# Editing a nanobody against a Paramecium glutaredoxin domain-containing protein

Target, a glutaredoxin domain-containing protein from Paramecium: MGGNSSNIMKPEEIKSEKTVVVYGSDNCPYCFKVKKIFEELNVQIDYRNVDENKNYDEEKQKLMTFLKYDTIPLVFIKNQFIGGCSNVKELEAKGELLNKVQ

Starting nanobody binder (both chains numbered sequentially): DVQLVESGGGLVQAGGSLRLSCAASGFTFTKSPMYWGRQAPGKGREWVSGITYTSTLTAYASSVKGRFTISRDNAKNTLYLQMNNLKPEDTALYYCARENDDPESPELTFYWGQGTQVTVSS

Computed backbone of the complex, before any changes:
């Protein structure tokens, strides 16, 4: 019995003109922290607000199912899943975040 | 010593407005992002709004977007929250907050003020 993968989305399916894509919420201080970190590095991001766009909320849920990851923000750099706020904060503290974007 | 002192709360009828203030001292306010949170009776504390130190980036919880406006006056070390079209569900103790910046910790934690009570009657 063949399955339909319409309930999942893989990171490589994300279409964006930006190097950094973030699925997040305005109800979430961790999501605000991630936006601030990239702003301070002068890195433009594709911020996908799941509260105000049902398509982004569906993409977030499908990505979460594939990644087995259940919190926001979801951060992607060059279609690679980086993790959430703690992962971005750790990369910034090591001085490695900008290298991943470039 | 870090101090965050909220004021401007009170009793107001639904549809009304209040402006909250938060006087900050004991840290470099002009280089710190600042936040408002609230805690309604019987509920956990929730994030309401945030603002960067230059005011170039602001954000609002969905429940208050379009009704509340965060701002800051860096010359006076003061954070503000203008609350318009208040609803009974906005009844809460409102806190201003500063992020505890610990690069050794993966967690995002906050220093909270004592809060100012906002009560919205129907």

Every structure, gain and loss described here is a computational estimate rather than a measurement.

## L57F/D102L

What happens when binder Leu57 in CDR2 becomes aromatic and Asp102 in CDR3 becomes hydrophobic?

Result: Predicted binding is greatly reduced. Leu57 originally rests against target Phe32 and Lys35, and Asp102 has a backbone hydrogen bond with target Lys89. The variant cannot be placed reliably, so contacts cannot explain the loss. The starting design stays.

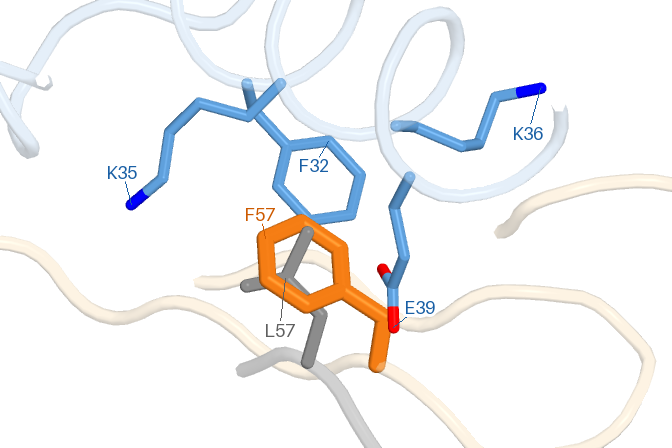
L57F near target Phe32, Lys35 and Glu39, with the old side chain gray, the new one orange and target residues blue. Here and below, any dashes link polar atoms that lie close in one sampled model; the text follows the consensus of the predictions, so the two can differ.

## T56Y/L57M

How does CDR2 fare with tyrosine at 56 and methionine at 57?

Result: Predicted affinity is lower. Binder Met57 keeps leucine's contacts and reaches target Glu39, but Tyr56 loses threonine's hydrogen bond to that glutamate and finds no stable partner. Tyrosine may hold its hydroxyl too far out.

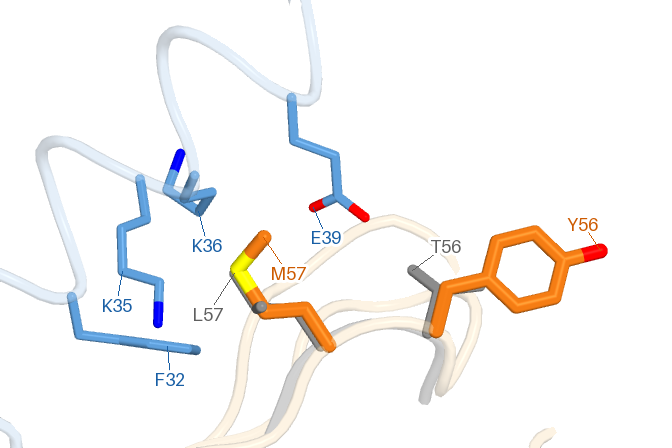
T56Y/L57M beside target Phe32, Lys35, Lys36 and Glu39.

## I51L/L108N/F110I

What follows from a polar residue at binder position 108, with hydrophobic swaps at 51 and 110?

Result: There is a large predicted loss, with no dependable model of the complex. Beforehand, Leu108 in CDR3 lies against target Pro29, Tyr30 and Lys33, while binder Ile51 and Phe110 only graze the target. Losing leucine's nonpolar surface is a plausible cause, though it is not isolated.

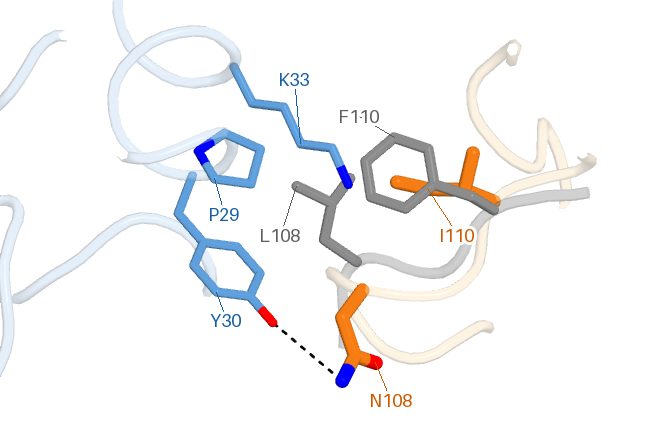
L108N/F110I near target Pro29, Tyr30 and Lys33.

## T58E/F110I

What if F110I comes with an acid at CDR2 position 58?

Result: The calculation disfavors the pair. Binder Glu58 skims target Phe32 as threonine does, and Ile110 loses a faint contact with target Pro29. Binder Glu99 gains a salt bridge to target Lys36, but binder Glu107 loses its backbone hydrogen bond with target Lys89. These mixed changes offer no clear cause.

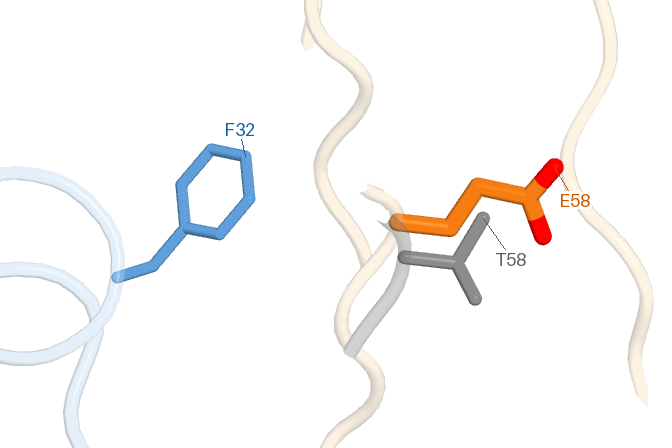
T58E beside target Phe32.

## P33D/S105D

What do aspartates at binder positions 33 in CDR1 and 105 in CDR3 do?

Result: Predicted binding is greatly improved. Asp33 keeps proline's contact with target Lys36 and adds a salt bridge to it. Asp105 retains the backbone hydrogen bond with target Lys89, and binder Pro106 settles against target Ser86. Negative charge probably suits this lysine-rich surface, although the two edits' shares are unknown. Both are carried forward.

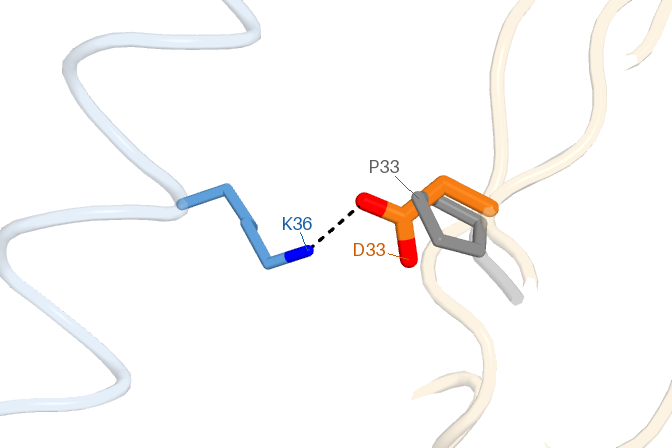
P33D beside target Lys36.

## Y35F/T56S/E107Q

How does the binder respond to losing a hydroxyl at 35, a methyl at 56 and a charge at 107?

Result: Predicted affinity increases. Binder Phe35 still lies against target Phe32, and Ser56 preserves the hydrogen bond to target Glu39, so the smaller side chains appear sufficient. Gln107 gives up a backbone hydrogen bond with target Lys89, which binder Leu108 now contacts. No single edit clearly explains the gain, and all three join the best design so far.

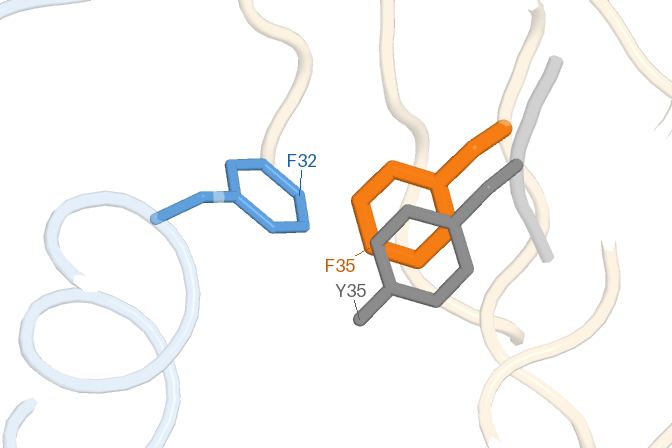
Y35F beside target Phe32.

## D33S/T58R

What is the effect of serine at binder position 33 and arginine at 58?

Result: Predicted affinity decreases sharply. Ser33 hydrogen-bonds to target Lys36 in place of the salt bridge, while Arg58 only brushes target Phe32. Binder Leu108 also loses target Lys89. Removing an acid and adding a base may make a poorer match for the target's lysines.

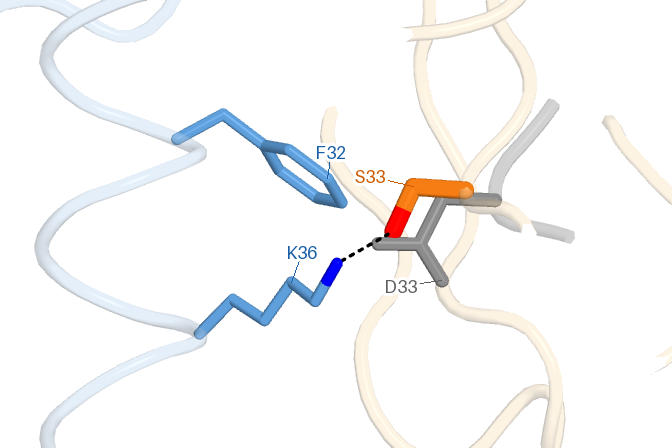
D33S near target Phe32 and Lys36.

## S56I/T58P

What happens with isoleucine at 56 and proline at 58 in CDR2?

Result: The variant is strongly disfavored by the calculation. Binder Ile56 has no hydroxyl for target Glu39, and neighboring Leu57 loses target Phe32, Lys35 and Lys36. New polar contacts elsewhere, including binder Asp33 with target Lys33, apparently cannot compensate. Proline's constrained backbone may help displace this stretch.

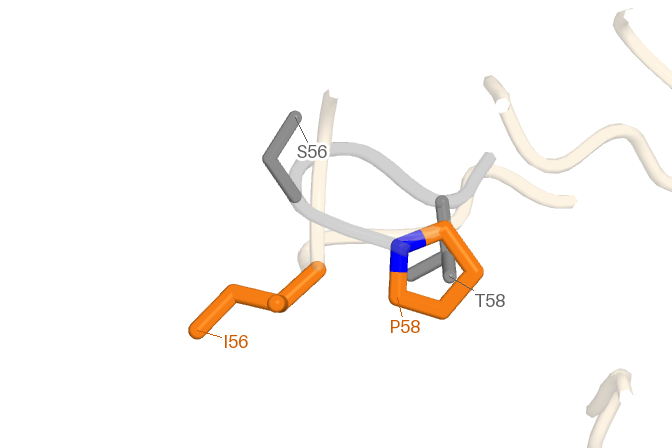
S56I/T58P, with the old binder laid onto the new pose.

## D33L/T54S

How does leucine at binder position 33 fare alongside serine at 54?

Result: Predicted affinity is much lower. Leu33 touches target Phe32, Lys33 and Lys36 but cannot form a salt bridge. Binder position 54 has no lasting contact before or after. Broader packing therefore seems a poor substitute for the charge of Asp33.

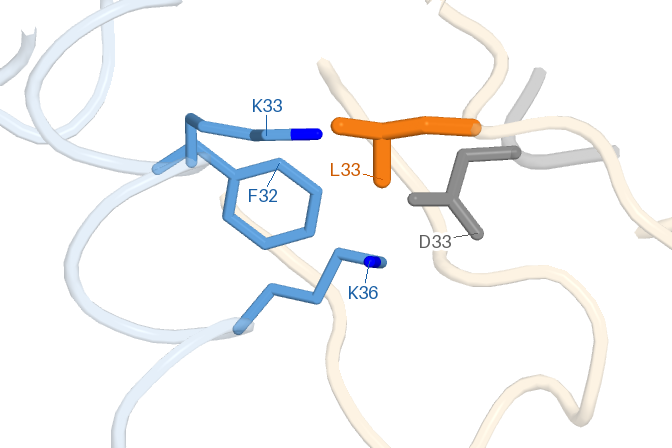
D33L near target Phe32, Lys33 and Lys36.

## G50R/F110Y

What comes of arginine at 50 in CDR2 and tyrosine at 110 in CDR3?

Result: The predicted loss is large, and the binder's placement becomes uncertain. Before the edits, binder Gly50 lightly touches target Phe32, as binder Phe110 does target Pro29. Arginine may need room that glycine does not, but there are no reliable new contacts to confirm this.

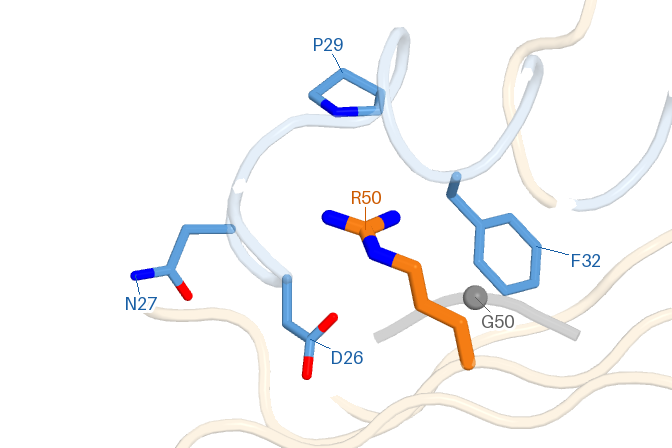
G50R near target Asp26, Asn27, Pro29 and Phe32.

## T52M/T58I

What if two CDR2 threonines become methionine and isoleucine?

Result: The pair brings a predicted gain. Binder Thr52 contacts target Phe32 and Lys36, whereas Met52 lies along target Lys36, Glu39 and Glu40. Its long, flexible side chain may fit this helix better. Binder Ile58 remains marginal. Binder Tyr53 gains a hydrogen bond to target Glu40 and binder Ala59 meets target Asp26, although binder Pro106 eases away from target Ser86. Both edits are carried forward.

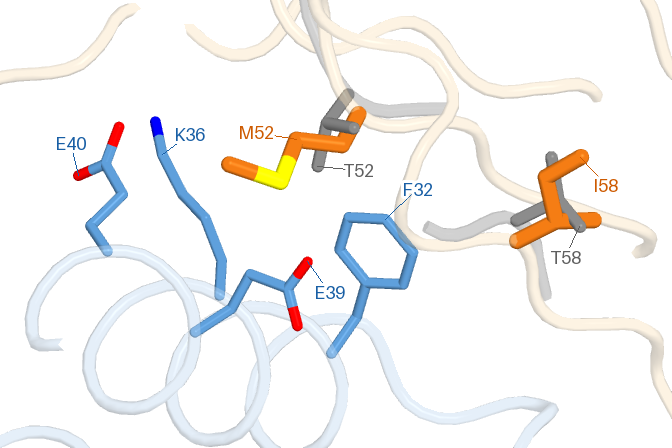
T52M/T58I near target Phe32, Lys36, Glu39 and Glu40.

## F35Y/D105I/P106T

How does restoring binder Tyr35 combine with isoleucine and threonine in CDR3?

Result: Predicted binding is reduced. Tyr35 still meets target Phe32. Binder Thr106 gains a backbone hydrogen bond with target Lys89, but positions 102 and 105 lose theirs, and binder Asp101 loses its salt bridge to target Lys33. A rearranged CDR3 may contribute.

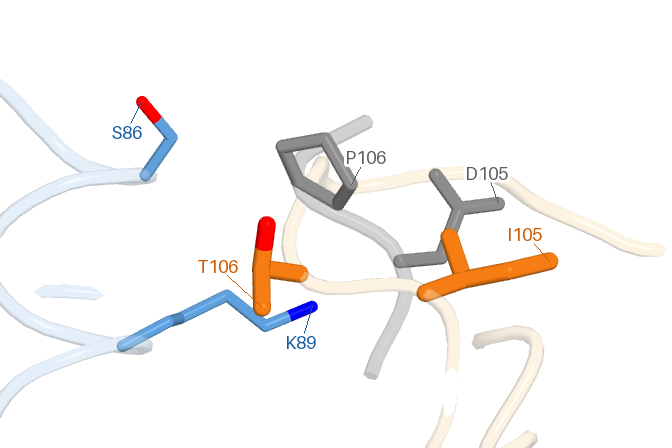
D105I/P106T near target Ser86 and Lys89.

## L57I/I58V/L108I

What do swaps among branched hydrophobic residues do in CDR2 and CDR3?

Result: Predicted affinity falls steeply. Binder Ile108 keeps target Tyr30 and Lys33 but loses Pro29 and Lys89. Binder Ile57 trades target Lys36 for Glu39, and Val58 has no regular partner. Isoleucine branches closer to the backbone than leucine, so shape may matter as well as hydrophobicity.

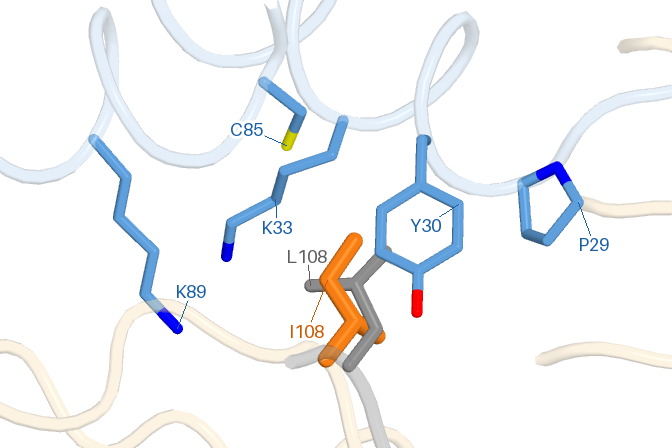
L108I near target Pro29, Tyr30, Lys33 and Lys89.

## D33N/Y53W/P106D

What happens with an amide at binder position 33, tryptophan at 53 and an acid at 106?

Result: The calculation strongly disfavors this variant. Asn33 loses the salt bridge to target Lys36, Trp53 loses the hydrogen bond to target Glu40, and Asp106 makes only glancing contacts. Binder Glu99 and Asp101 now pair with target Lys36, which suggests that acids elsewhere do not readily make up for these losses.

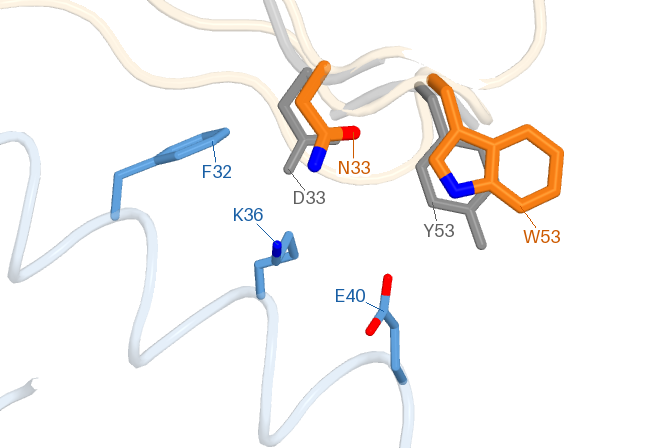
D33N/Y53W near target Phe32, Lys36 and Glu40.

## F35Y/Q107L

How does binder Tyr35 fare when paired with leucine at 107?

Result: Predicted affinity decreases. Tyr35 keeps target Phe32, and position 107 stays peripheral. Elsewhere, binder Ala59, Leu108 and Phe110 lose target Asp26, Lys89 and Pro29, respectively. Both variants restoring tyrosine show predicted losses, suggesting a preference for phenylalanine, though neither isolates it.

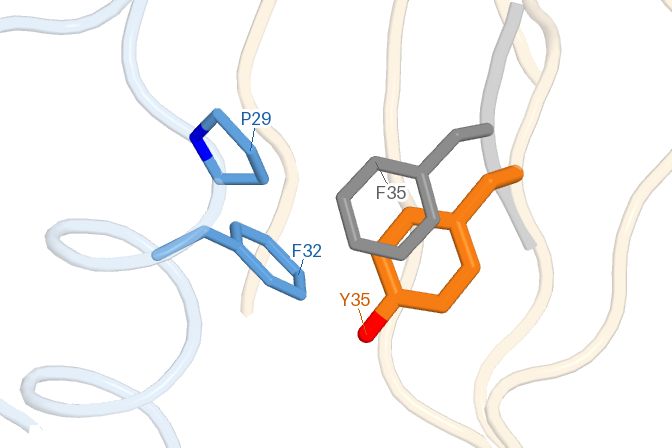
F35Y near target Pro29 and Phe32.

## M52T/E99D

What follows from shorter side chains at binder positions 52 and 99?

Result: Predicted binding is much reduced. Thr52 returns to target Phe32 and Lys36, leaving Glu39 and Glu40, and binder Tyr53 loses its hydrogen bond. Asp99 keeps the salt bridge to target Lys33, but binder Asp102 loses its bond with target Lys89. Shorter reach at either position could be responsible.

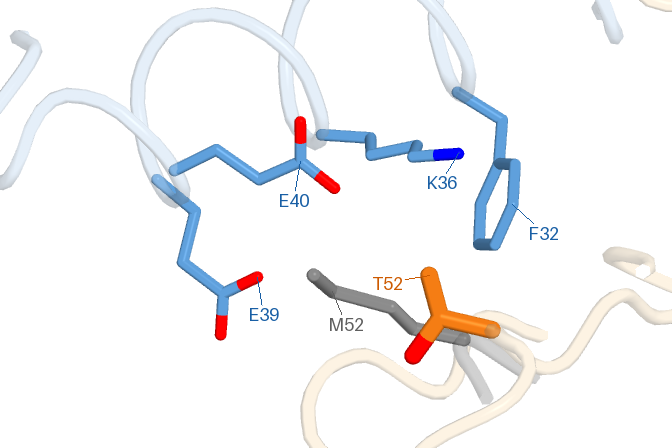
M52T near target Phe32, Lys36, Glu39 and Glu40.

## S56N/L57W/P103Q

What if CDR2 takes asparagine and tryptophan while CDR3 takes glutamine?

Result: A large predicted loss follows, without a trustworthy placement. The edits replace binder Ser56, bonded to target Glu39, and Leu57, seated against target Phe32, Lys35 and Lys36. Binder Pro103 has only faint contacts to lose. Tryptophan may crowd the target helix, but this remains conjecture.

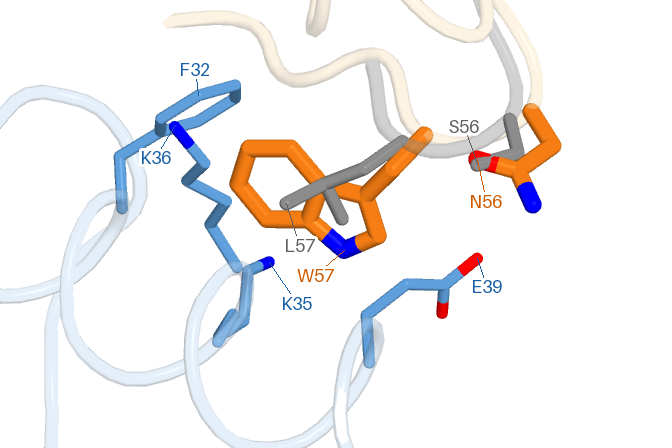
S56N/L57W laid onto the earlier design's pose, near target Phe32, Lys35, Lys36 and Glu39.

## M52S/D105I/P106L

How does a small residue at binder position 52 combine with a more hydrophobic CDR3?

Result: Predicted affinity is lower. Ser52 hardly reaches the target. Binder Ile105 and Leu106 both form backbone hydrogen bonds with target Lys89, and Leu106 touches target Glu90. However, binder Asp101 and Asp102 lose their bonds with target Lys33 and Lys89, respectively, so the cost may lie in either loop.

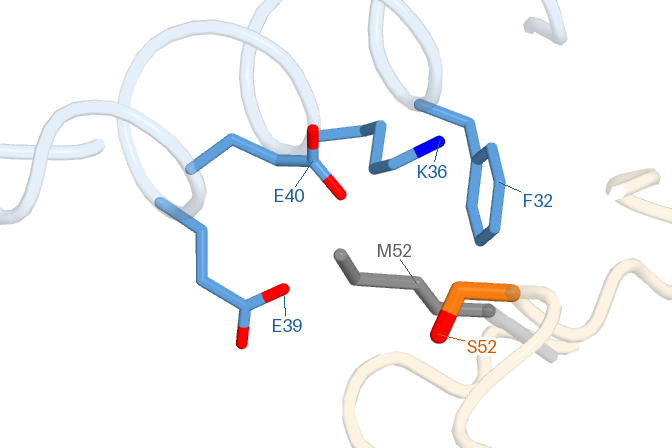
M52S near target Phe32, Lys36, Glu39 and Glu40.

## S56Y/L57Q

What do tyrosine at 56 and glutamine at 57 do to the binder?

Result: Predicted binding is greatly reduced, and the complex cannot be modelled with confidence. Tyrosine may not reproduce serine's bond to target Glu39, while polar glutamine probably suits target Phe32 less than leucine does. Neither edit is kept.

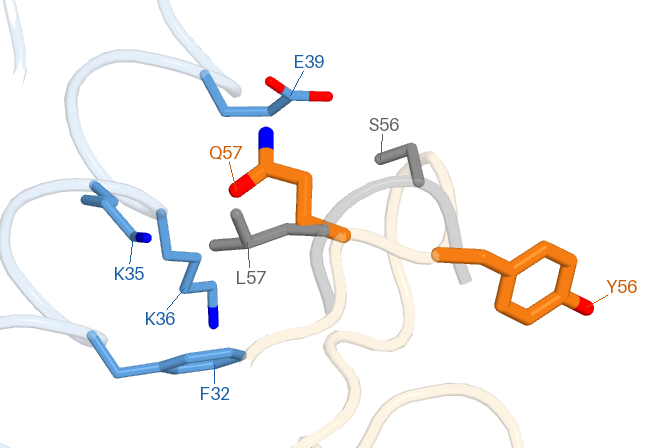
S56Y/L57Q laid onto the earlier design's pose, near target Phe32, Lys35, Lys36 and Glu39.

## The design and the target's preferences

The best design overall carries P33D/Y35F/T52M/T56S/T58I/S105D/E107Q. Its predicted binding is greatly improved over the start, and its interface is modelled with confidence.

Final sequence: DVQLVESGGGLVQAGGSLRLSCAASGFTFTKSDMFWGRQAPGKGREWVSGIMYTSSLIAYASSVKGRFTISRDNAKNTLYLQMNNLKPEDTALYYCARENDDPEDPQLTFYWGQGTQVTVSS

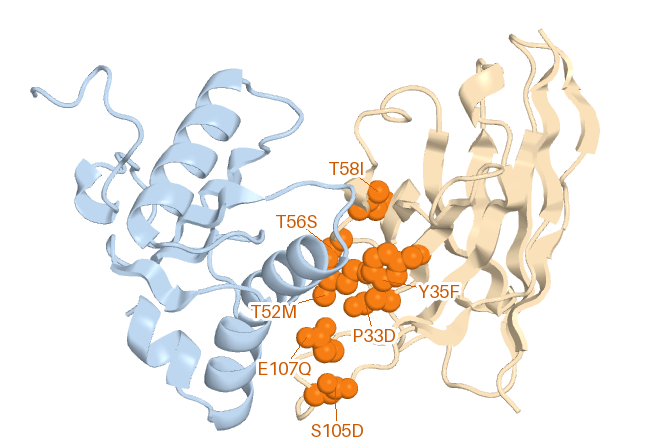
The whole final complex, with the target pale blue, the binder pale orange and side chains that differ from the start as orange spheres.

The predictions favor acids facing the target's lysines: binder Asp33 for target Lys36, and binder Glu99 and Asp101 for target Lys33. Binder Asp102 and Asp105 hold target Lys89 through backbone hydrogen bonds, so their need for charge is less certain. Binder Lys65 supplies the opposite charge for target Asp26 and Glu52.

They also favor well-fitted nonpolar side chains. Binder Phe35, Leu57 and Ala59 gather around target Phe32, while binder Trp47, Leu108 and Phe110 cover target Pro29. Near target Glu39 and Glu40, the preferred binder has a long methionine at 52, a tyrosine at 53 and a small hydroxyl-bearing residue at 56.

The calculation disfavors variants that neutralize binder Asp33, shorten Met52, put bulk at 50 or 56, or replace Leu57 or Leu108, even with isoleucine. Because every variant combines edits, these position-by-position preferences remain inferences.